# Interface mutations in a nanobody designed against an HTH HARE-type domain

The target was an HTH HARE-type domain-containing protein from the Terrabacteria group.

Target sequence: MTVDDWVLEAVQLAGANGATVRDVQRRIDERHYEELAIDTIEASLATLLISERVTEQDGRWTFVRKTTKEDALKRLFGDA

Starting nanobody, numbered sequentially along the chain: EVQLVESGGGVVQPGGSLRLSCAASGFTVSRKSMYWYRQAAGIERELIASITGSGIIAYVDSVKGRFTISRDNSENTMYLQMNSLRAEDTGLYYCAASNPSRRRLGYYLVLYWGQGTLVTVSS

In silico complex, binder last:
């Protein structure tokens, strides 16, 4: 697994509440026994951001679900 | 009401420069991830640059080193400085801002969009 995989995993596990960069650092340390530098995590978040895998609001990073509007409506309402 | 208004597009020769502006209203630019997309004729709109409220910046490889995203929080405006322009940079440039929407299935990233500003690179 790459650093990007670990960072994405940490953001996903934070759920709808999101994760600060320090939360991501802590989660990676707890799960993978590696204390990554903050700037390493921020570089990874930039990579994930431009790949549309994560987004940031008010200092908290959240996982972006890449479900199209059509796919989301289909899941909510079946084949309607 | 959220509004995004792009400006600064125009006609420029290859190797030239343009600076695009995205004036935001209805939200504070330092609070949201913001984006530049471009769309050439017959091609899907592509993300080219992002900046978060906290200042994390990212670019796609095709523009890295030539384009610079920035913002001015006091003017509530995002910028894209485009240098060393090429014919393939021709297209309609959009700014966008994230508006995460909570639904039963969790967060969906919904974007607010501007109207776009046209950039034409031709000799």
């Amino acid at each position: 697994m790459t650093v990007d995989d670990w960072v994405l995993e940490a953001v996903q596990l934070a759920g709808a509440n999101g994760a600060t960069v320090r939360d991501v650092q802590r989660r990676i340390d707890e799960r993978h026994y590696e204390e990554l530098a903050i700037d390493t995590i921020e570089a990874s978040l930039a990579t994930l951001l431009i790949s549309e895998r994560v987004t940031e609001q008010d200092g908290r990073w959240t996982f972006v679900r890449k479900t199209t509007k059509e796919d989301a409506l289909k899941r909510l309402f079946g084949d309607a | 009401e959220v509004q995004l208004v792009e400006s600064g597009g125009g006609v420029v020769q290859p190797g030239g420069s343009l600076r695009l502006s995205c004036a935001a209203s209805g939200f504070t630019v330092s609070r949201k991830s913001m984006y530049w997309y471009r769309q050439a004729a017959g091609i899907e709109r592509e993300l080219i640059a992002s900046i978060t409220g906290s200042g994390i910046i990212a670019y796609v490889d095709s523009v890295k080193g030539r384009f610079t995203i920035s913002r001015d929080n006091s003017e509530n405006t995002m910028y894209l400085q485009m240098n060393s322009l090429r014919a393939e940079d021709t297209g309609l440039y959009y700014c966008a801002a994230s508006n995460p929407s909570r639904r039963r299935l969790g967060y969906y990233l919904v974007l607010y969009w501007g109207q776009g500003t046209l950039v034409t690179v031709s000799s």

All structures and binding outcomes described here were computed, and none has been checked by experiment.

## CDR3 and CDR2 near the target's strands

Step 1 changed leucine 105 to methionine in the binder's CDR3, where the leucine had no steady contact with the target. The variant was predicted to bind on par with the starting design, which remained the parent. Met105 only grazed target Arg65, and binder Ser33 lost a backbone-to-backbone hydrogen bond with target Glu56. Exchanging hydrophobic side chains at so loosely engaged a position apparently mattered little.

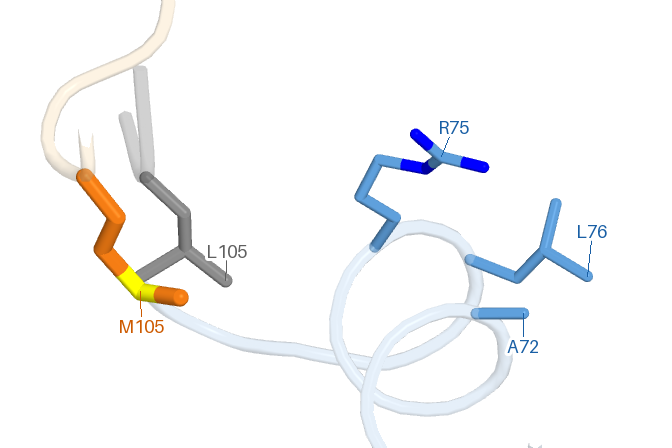
Leucine 105 to methionine, with the old side chain in gray, the new one in orange, and target Ala72, Arg75 and Leu76 in blue. These views use one predicted model apiece and draw its polar contacts as dashes; a bond that most other predictions lack is treated as absent in the text.

Step 2 changed glycine 53 to arginine in CDR2, where the glycine backbone hydrogen-bonded to target Glu56. With this mutation, predicted binding weakened, and the parent was kept. The variant could not be placed reliably on the target. Despite the acidic residues nearby, arginine may have been too long for the site.

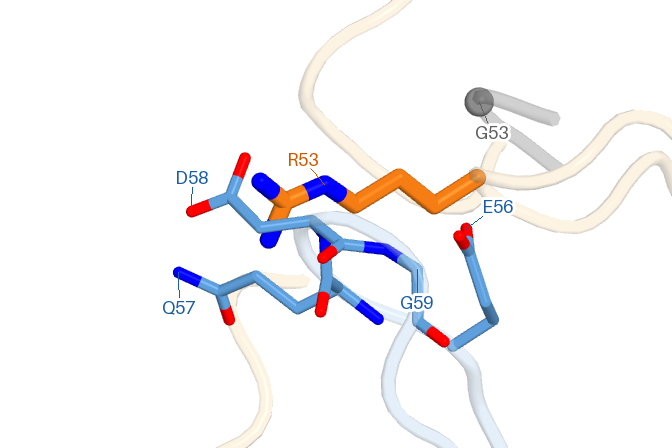
Glycine 53 to arginine, overlaid on the parent's pose, with target Glu56, Gln57 and Asp58.

Step 3 changed glycine 53 to proline, at the same backbone contact with target Glu56. The mutation was predicted to stabilize the complex and was carried forward. Pro53 rested against Glu56 in place of the hydrogen bond, while binder Thr52 and the Ser54 backbone gained hydrogen bonds to that glutamate. Framework Glu44 also met target Lys69. The rigid ring probably held CDR2 in a shape that presented its neighbors to the carboxylate.

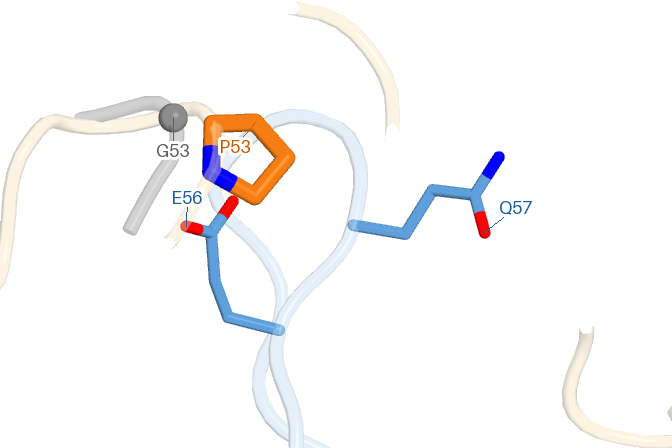
Glycine 53 to proline, with target Glu56 and Gln57.

Step 4 combined serine 50 to aspartate in CDR2 with proline 100 to leucine and leucine 111 to asparagine in CDR3. Ser50 lay against target Leu49, Pro100 brushed target Gln57, and Leu111 had no steady partner. Predicted affinity was severely compromised, and the set was dropped. No dependable pose emerged. Placing a charge against Leu49 was a plausible cost, although the mutations were not separated here.

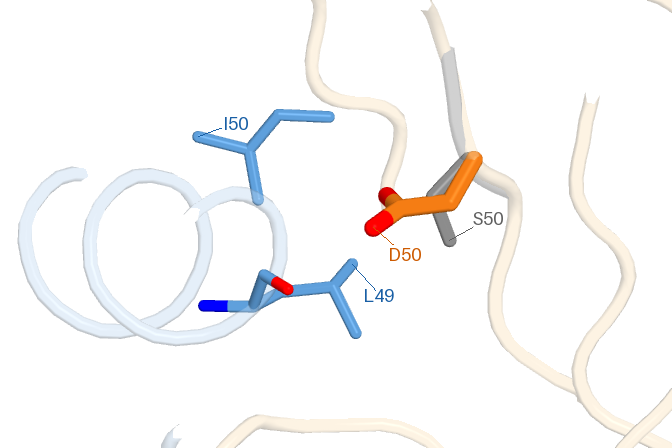
Serine 50 to aspartate, overlaid on the parent's pose, with target Leu49 and Ile50.

Step 5 changed serine 98 to aspartate in CDR3, where the serine lightly touched target Thr55. This made for a better predicted binder, which became the parent. Asp98 touched Thr55 just as lightly, and the contacts of binder Glu44 with target Lys69 and binder Tyr108 with target Thr67 disappeared. The contacts did not explain the gain.

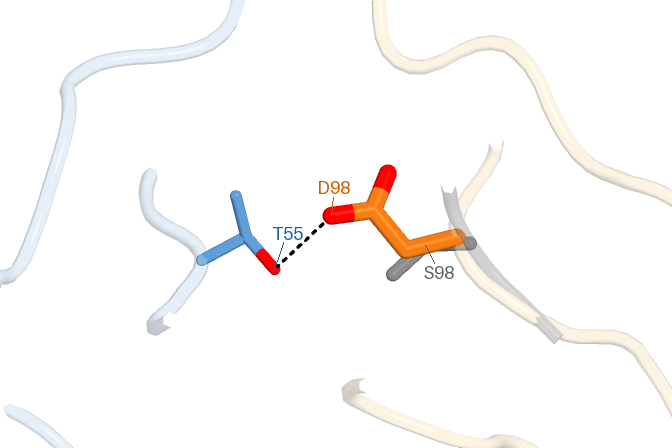
Serine 98 to aspartate, with target Thr55.

Step 6 changed serine 54 to lysine in CDR2. The serine hydrogen-bonded to target Glu56 through both backbone and side chain. The modelled interaction was badly undermined, and Ser54 was retained. The variant's position was uncertain, but a long, flexible lysine probably could not reproduce the close bonding of the hydroxyl, even with a complementary charge.

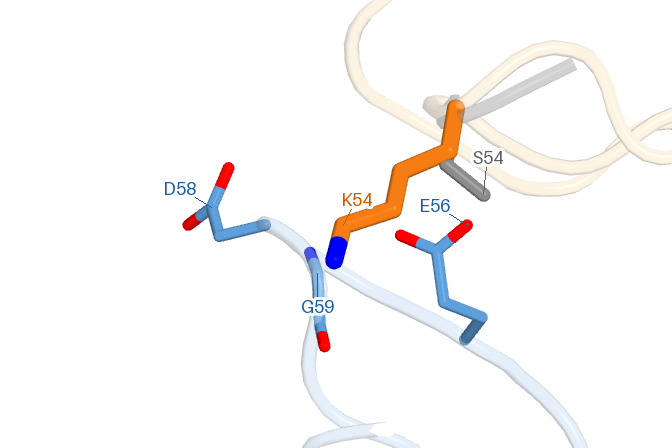
Serine 54 to lysine, overlaid on the parent's pose, with target Glu56, Asp58 and Gly59.

## CDR2 along the target's helix and strands

Step 7 changed alanine 58 to glycine, removing a CDR2 methyl group that sat against Ala46 and Ile50 of a target helix. Predicted binding was about level with the parent, which was kept. Gly58 only skimmed target Ala46, Leu49 and Ile50, while binder Tyr108 regained target Thr67. The methyl group appeared to contribute little.

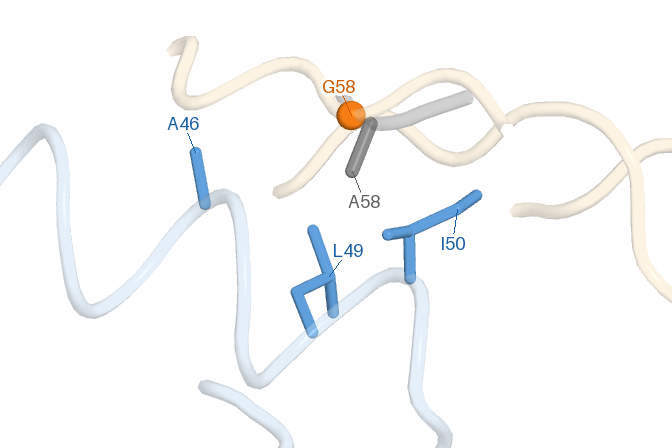
Alanine 58 to glycine, with target Ala46, Leu49 and Ile50.

Step 8 combined proline 53 to aspartate, isoleucine 56 to leucine and, in CDR3, arginine 102 to histidine. Pro53 contacted target Glu56, Ile56 fitted against target Glu42, Ala46 and Trp61, and Arg102 made no lasting contact. With these mutations, predicted binding weakened sharply, and none was kept. Asp53 touched target Gln57 and bonded to the Asp58 backbone, but lay near the negative charges of Glu56 and Asp58. Leu56 retained only Trp61, His102 remained unengaged, and binder Ser33 lost its hydrogen bond to target Thr55. Charge repulsion and poorer packing could both have contributed.

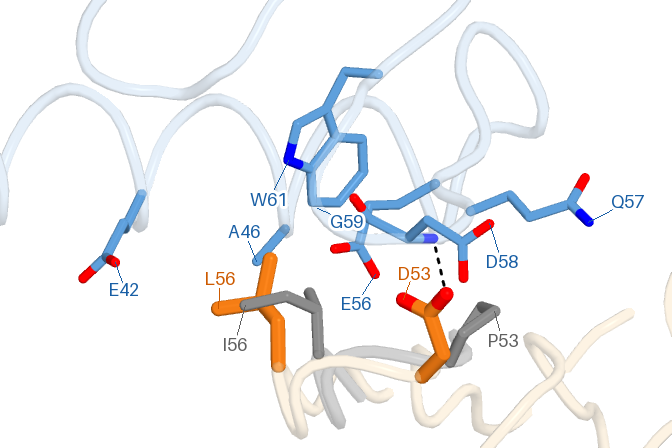
Isoleucine 56 to leucine and proline 53 to aspartate, with target Glu42, Ala46, Glu56, Asp58 and Trp61.

## CDR3 and the target loop around Arg65

Step 9 combined arginine 31 to threonine in CDR1 with tyrosine 107 to glycine and tyrosine 108 to glycine in CDR3. In the parent, Arg31 grazed target Gln57 and Asp58. Tyr107 lay on target Phe63 and shared a backbone hydrogen bond with Arg65, while Tyr108 contacted target Arg65 and Asp71. The set was predicted to stabilize the complex, and all three mutations were carried forward.

Thr31 brushed Gln57, Gly107 preserved the backbone bond, and Gly108 lightly touched target Val64 and Arg65. In the binder's framework, Tyr37 gained packing with target Glu52, and Arg45 settled against target Arg75 and bonded to its backbone, although Val60 lost target Ile50. Removing bulk may have let the framework approach the target, but this step alone credited no single mutation.

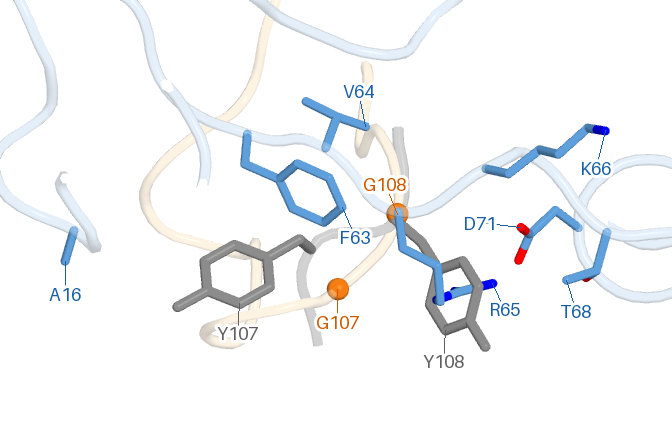
Tyrosines 107 and 108 to glycine, with target Phe63, Val64, Arg65 and Asp71.

Step 10 changed glycine 108 back to tyrosine, at the glycine's light contact with target Val64 and Arg65. Predicted affinity was compromised, so Gly108 stayed. The tyrosine spread over target Arg65, Lys66, Thr67, Asp71 and Arg75 and hydrogen-bonded to Asp71, and binder Arg103 reached Val64. However, the new framework contacts of Tyr37 and Arg45 were lost. They were apparently worth more than those of the ring, suggesting that Gly108 had contributed to the preceding gain.

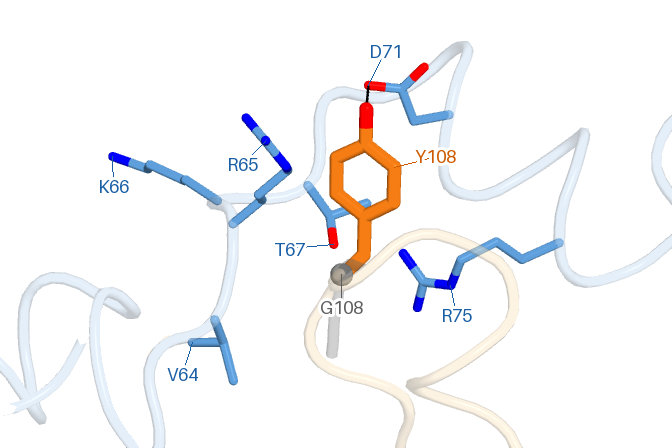
Glycine 108 to tyrosine, with target Arg65, Lys66, Thr67, Asp71 and Arg75.

Step 11 changed leucine 105 to asparagine. In this parent, the leucine rested on Ala16 in a target loop. The mutation made for an essentially unchanged predicted binder and was not adopted. Asn105 only skimmed target Gly15 and Ala16, so hydrophobic packing there seemed dispensable.

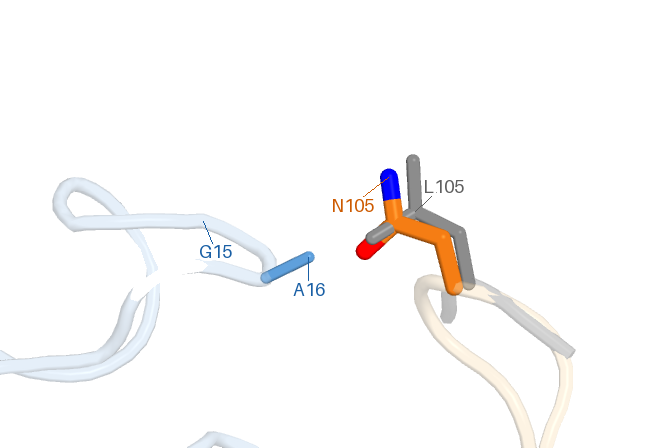
Leucine 105 to asparagine, with target Gly15 and Ala16.

Step 12 combined tyrosine 35 to serine in CDR1 with glycine 107 to tyrosine and leucine 109 to tyrosine. Tyr35 hydrogen-bonded to target Thr55, Gly107 paired with the target's Arg65 backbone, and Leu109 lay against target Glu52 and Val64. The computed interaction was greatly undermined, and the parent stood. No reliable arrangement was found. Serine may have fallen short of Thr55, or the added rings may have crowded the interface.

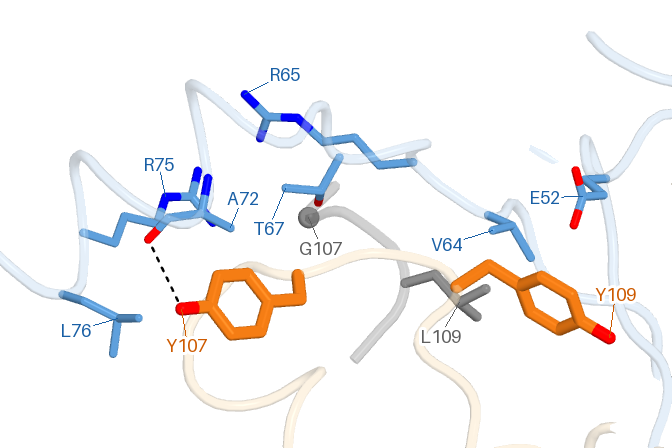
Leucine 109 to tyrosine and glycine 107 to tyrosine, with target Glu52, Val64, Arg65 and Arg75.

## The target's hydrophobic patch and the CDR3 rim

Step 13 changed alanine 58 to histidine, at the CDR2 contact with target Ala46 and Ile50. The variant was predicted to bind far more loosely than the parent and was discarded. Its pose was unresolved. Since glycine had been tolerated, the position probably had room only for a small residue against the helix.

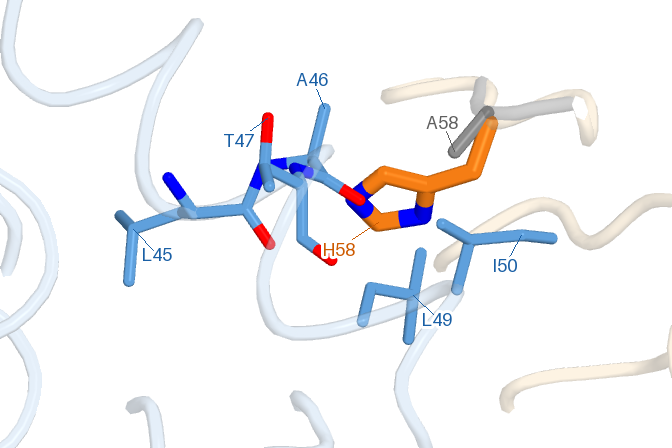
Alanine 58 to histidine, overlaid on the parent's pose, with target Ala46, Leu49 and Ile50.

Step 14 combined leucine 105 to valine, glycine 107 to tyrosine and leucine 111 to glycine. Leu105 contacted target Ala16, Gly107 bonded to the target's Arg65 backbone, and Leu111 grazed target Arg75. With these mutations, predicted binding weakened greatly, and the parent was retained. Without a trustworthy pose, the cause remained unclear. Tyr107 was shared with step 12, but it had also been accommodated in earlier parents and was never tested alone.

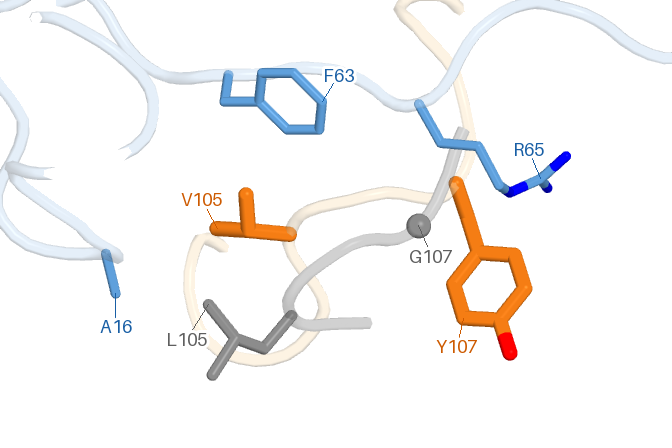
Glycine 107 to tyrosine and leucine 105 to valine, overlaid on the parent's pose, with target Ala16, Phe63 and Arg65.

Step 15 combined threonine 52 to tyrosine, aspartate 98 to tyrosine and proline 100 to aspartate. Thr52 nestled among target Leu49, Glu56 and Trp61 and hydrogen-bonded to Glu56. Asp98 by now hydrogen-bonded to target Thr55, and Pro100 brushed target Gln57. The set was predicted to destabilize the complex severely and was rejected. The binder could not be positioned with confidence. Either large ring could have disrupted a close polar contact, and an effect of Asp100 could not be excluded.

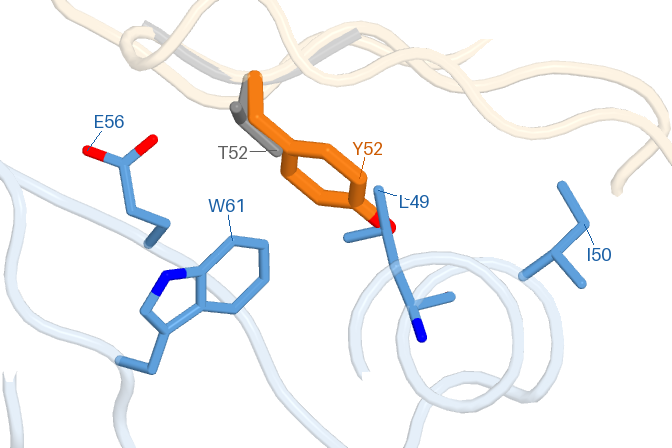
Threonine 52 to tyrosine, overlaid on the parent's pose, with target Leu49, Ile50, Glu56 and Trp61.

Step 16 changed proline 100 to leucine alone, at its slight contact with target Gln57. Predicted affinity was essentially unaltered, and proline was kept. Leu100 lay more fully against Gln57, binder Arg103 bonded to target Thr62, and binder Leu105 reached target Gly15, while framework Arg45 lost its packing with target Arg75. This tolerance, although seen in a different parent, pointed toward Asp50 or Asn111 as the source of the loss in step 4.

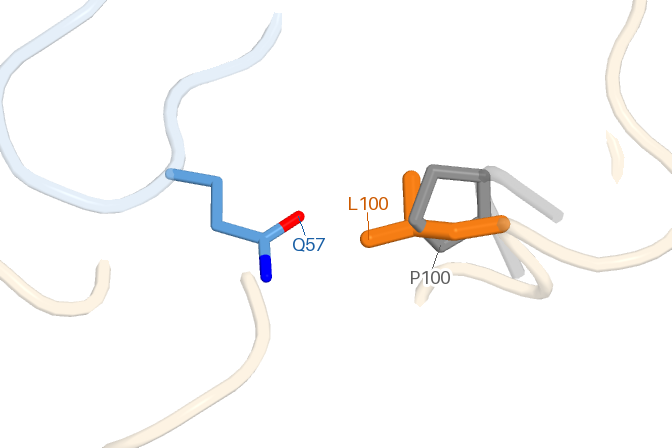
Proline 100 to leucine, with target Gln57.

## The interface as a whole

The best design came from step 9. It carried Thr31, Pro53, Asp98, Gly107 and Gly108, had a confidently modelled interface, and was predicted to bind far better than the starting nanobody.

Final sequence: EVQLVESGGGVVQPGGSLRLSCAASGFTVSTKSMYWYRQAAGIERELIASITPSGIIAYVDSVKGRFTISRDNSENTMYLQMNSLRAEDTGLYYCAADNPSRRRLGGGLVLYWGQGTLVTVSS

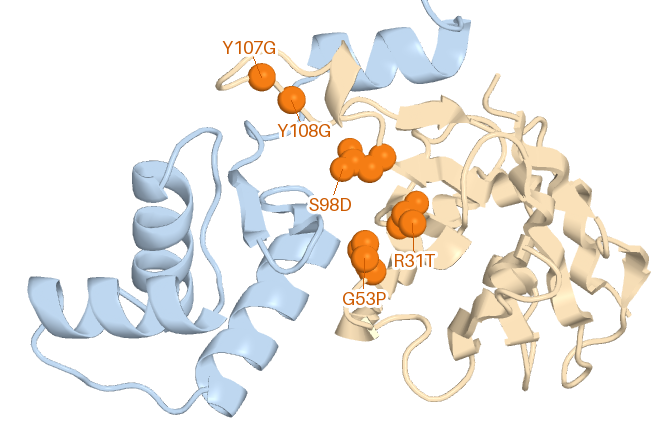
The final complex, with the target in pale blue, the binder in pale orange, and side chains that differ from the start as orange spheres.

The predictions favored a compact CDR2, with Pro53 flanked by the short hydroxyl side chains of Thr52 and Ser54, both bonding to target Glu56. Beside these, Ser50, the branched Ile56, a small residue at 58 and framework Leu47 covered the target's hydrophobic patch of Ala46, Leu49, Ile50 and Trp61. The polar side chains of binder Ser33, Tyr35 and Asp98 converged on target Thr55.

In CDR3, the favored arrangement had a backbone bond from Gly107 to target Arg65 and the aliphatic Leu109 against target Glu52 and Val64. Glycine at 108 appeared to let framework Tyr37 and Arg45 engage target Glu52 and Arg75. Binder positions 100 and 105 tolerated the single mutations tried.

The predictions disfavored arginine at 53, lysine at 54, histidine at 58 and tyrosine at 108. Less certainly, because they came only in combinations, they also argued against aspartate at 50 or 53 and tyrosine at 52, 98, 107 or 109. Overall, they favored small, closely fitting side chains over added bulk, even where the larger residue offered an opposite charge or more contacts of its own.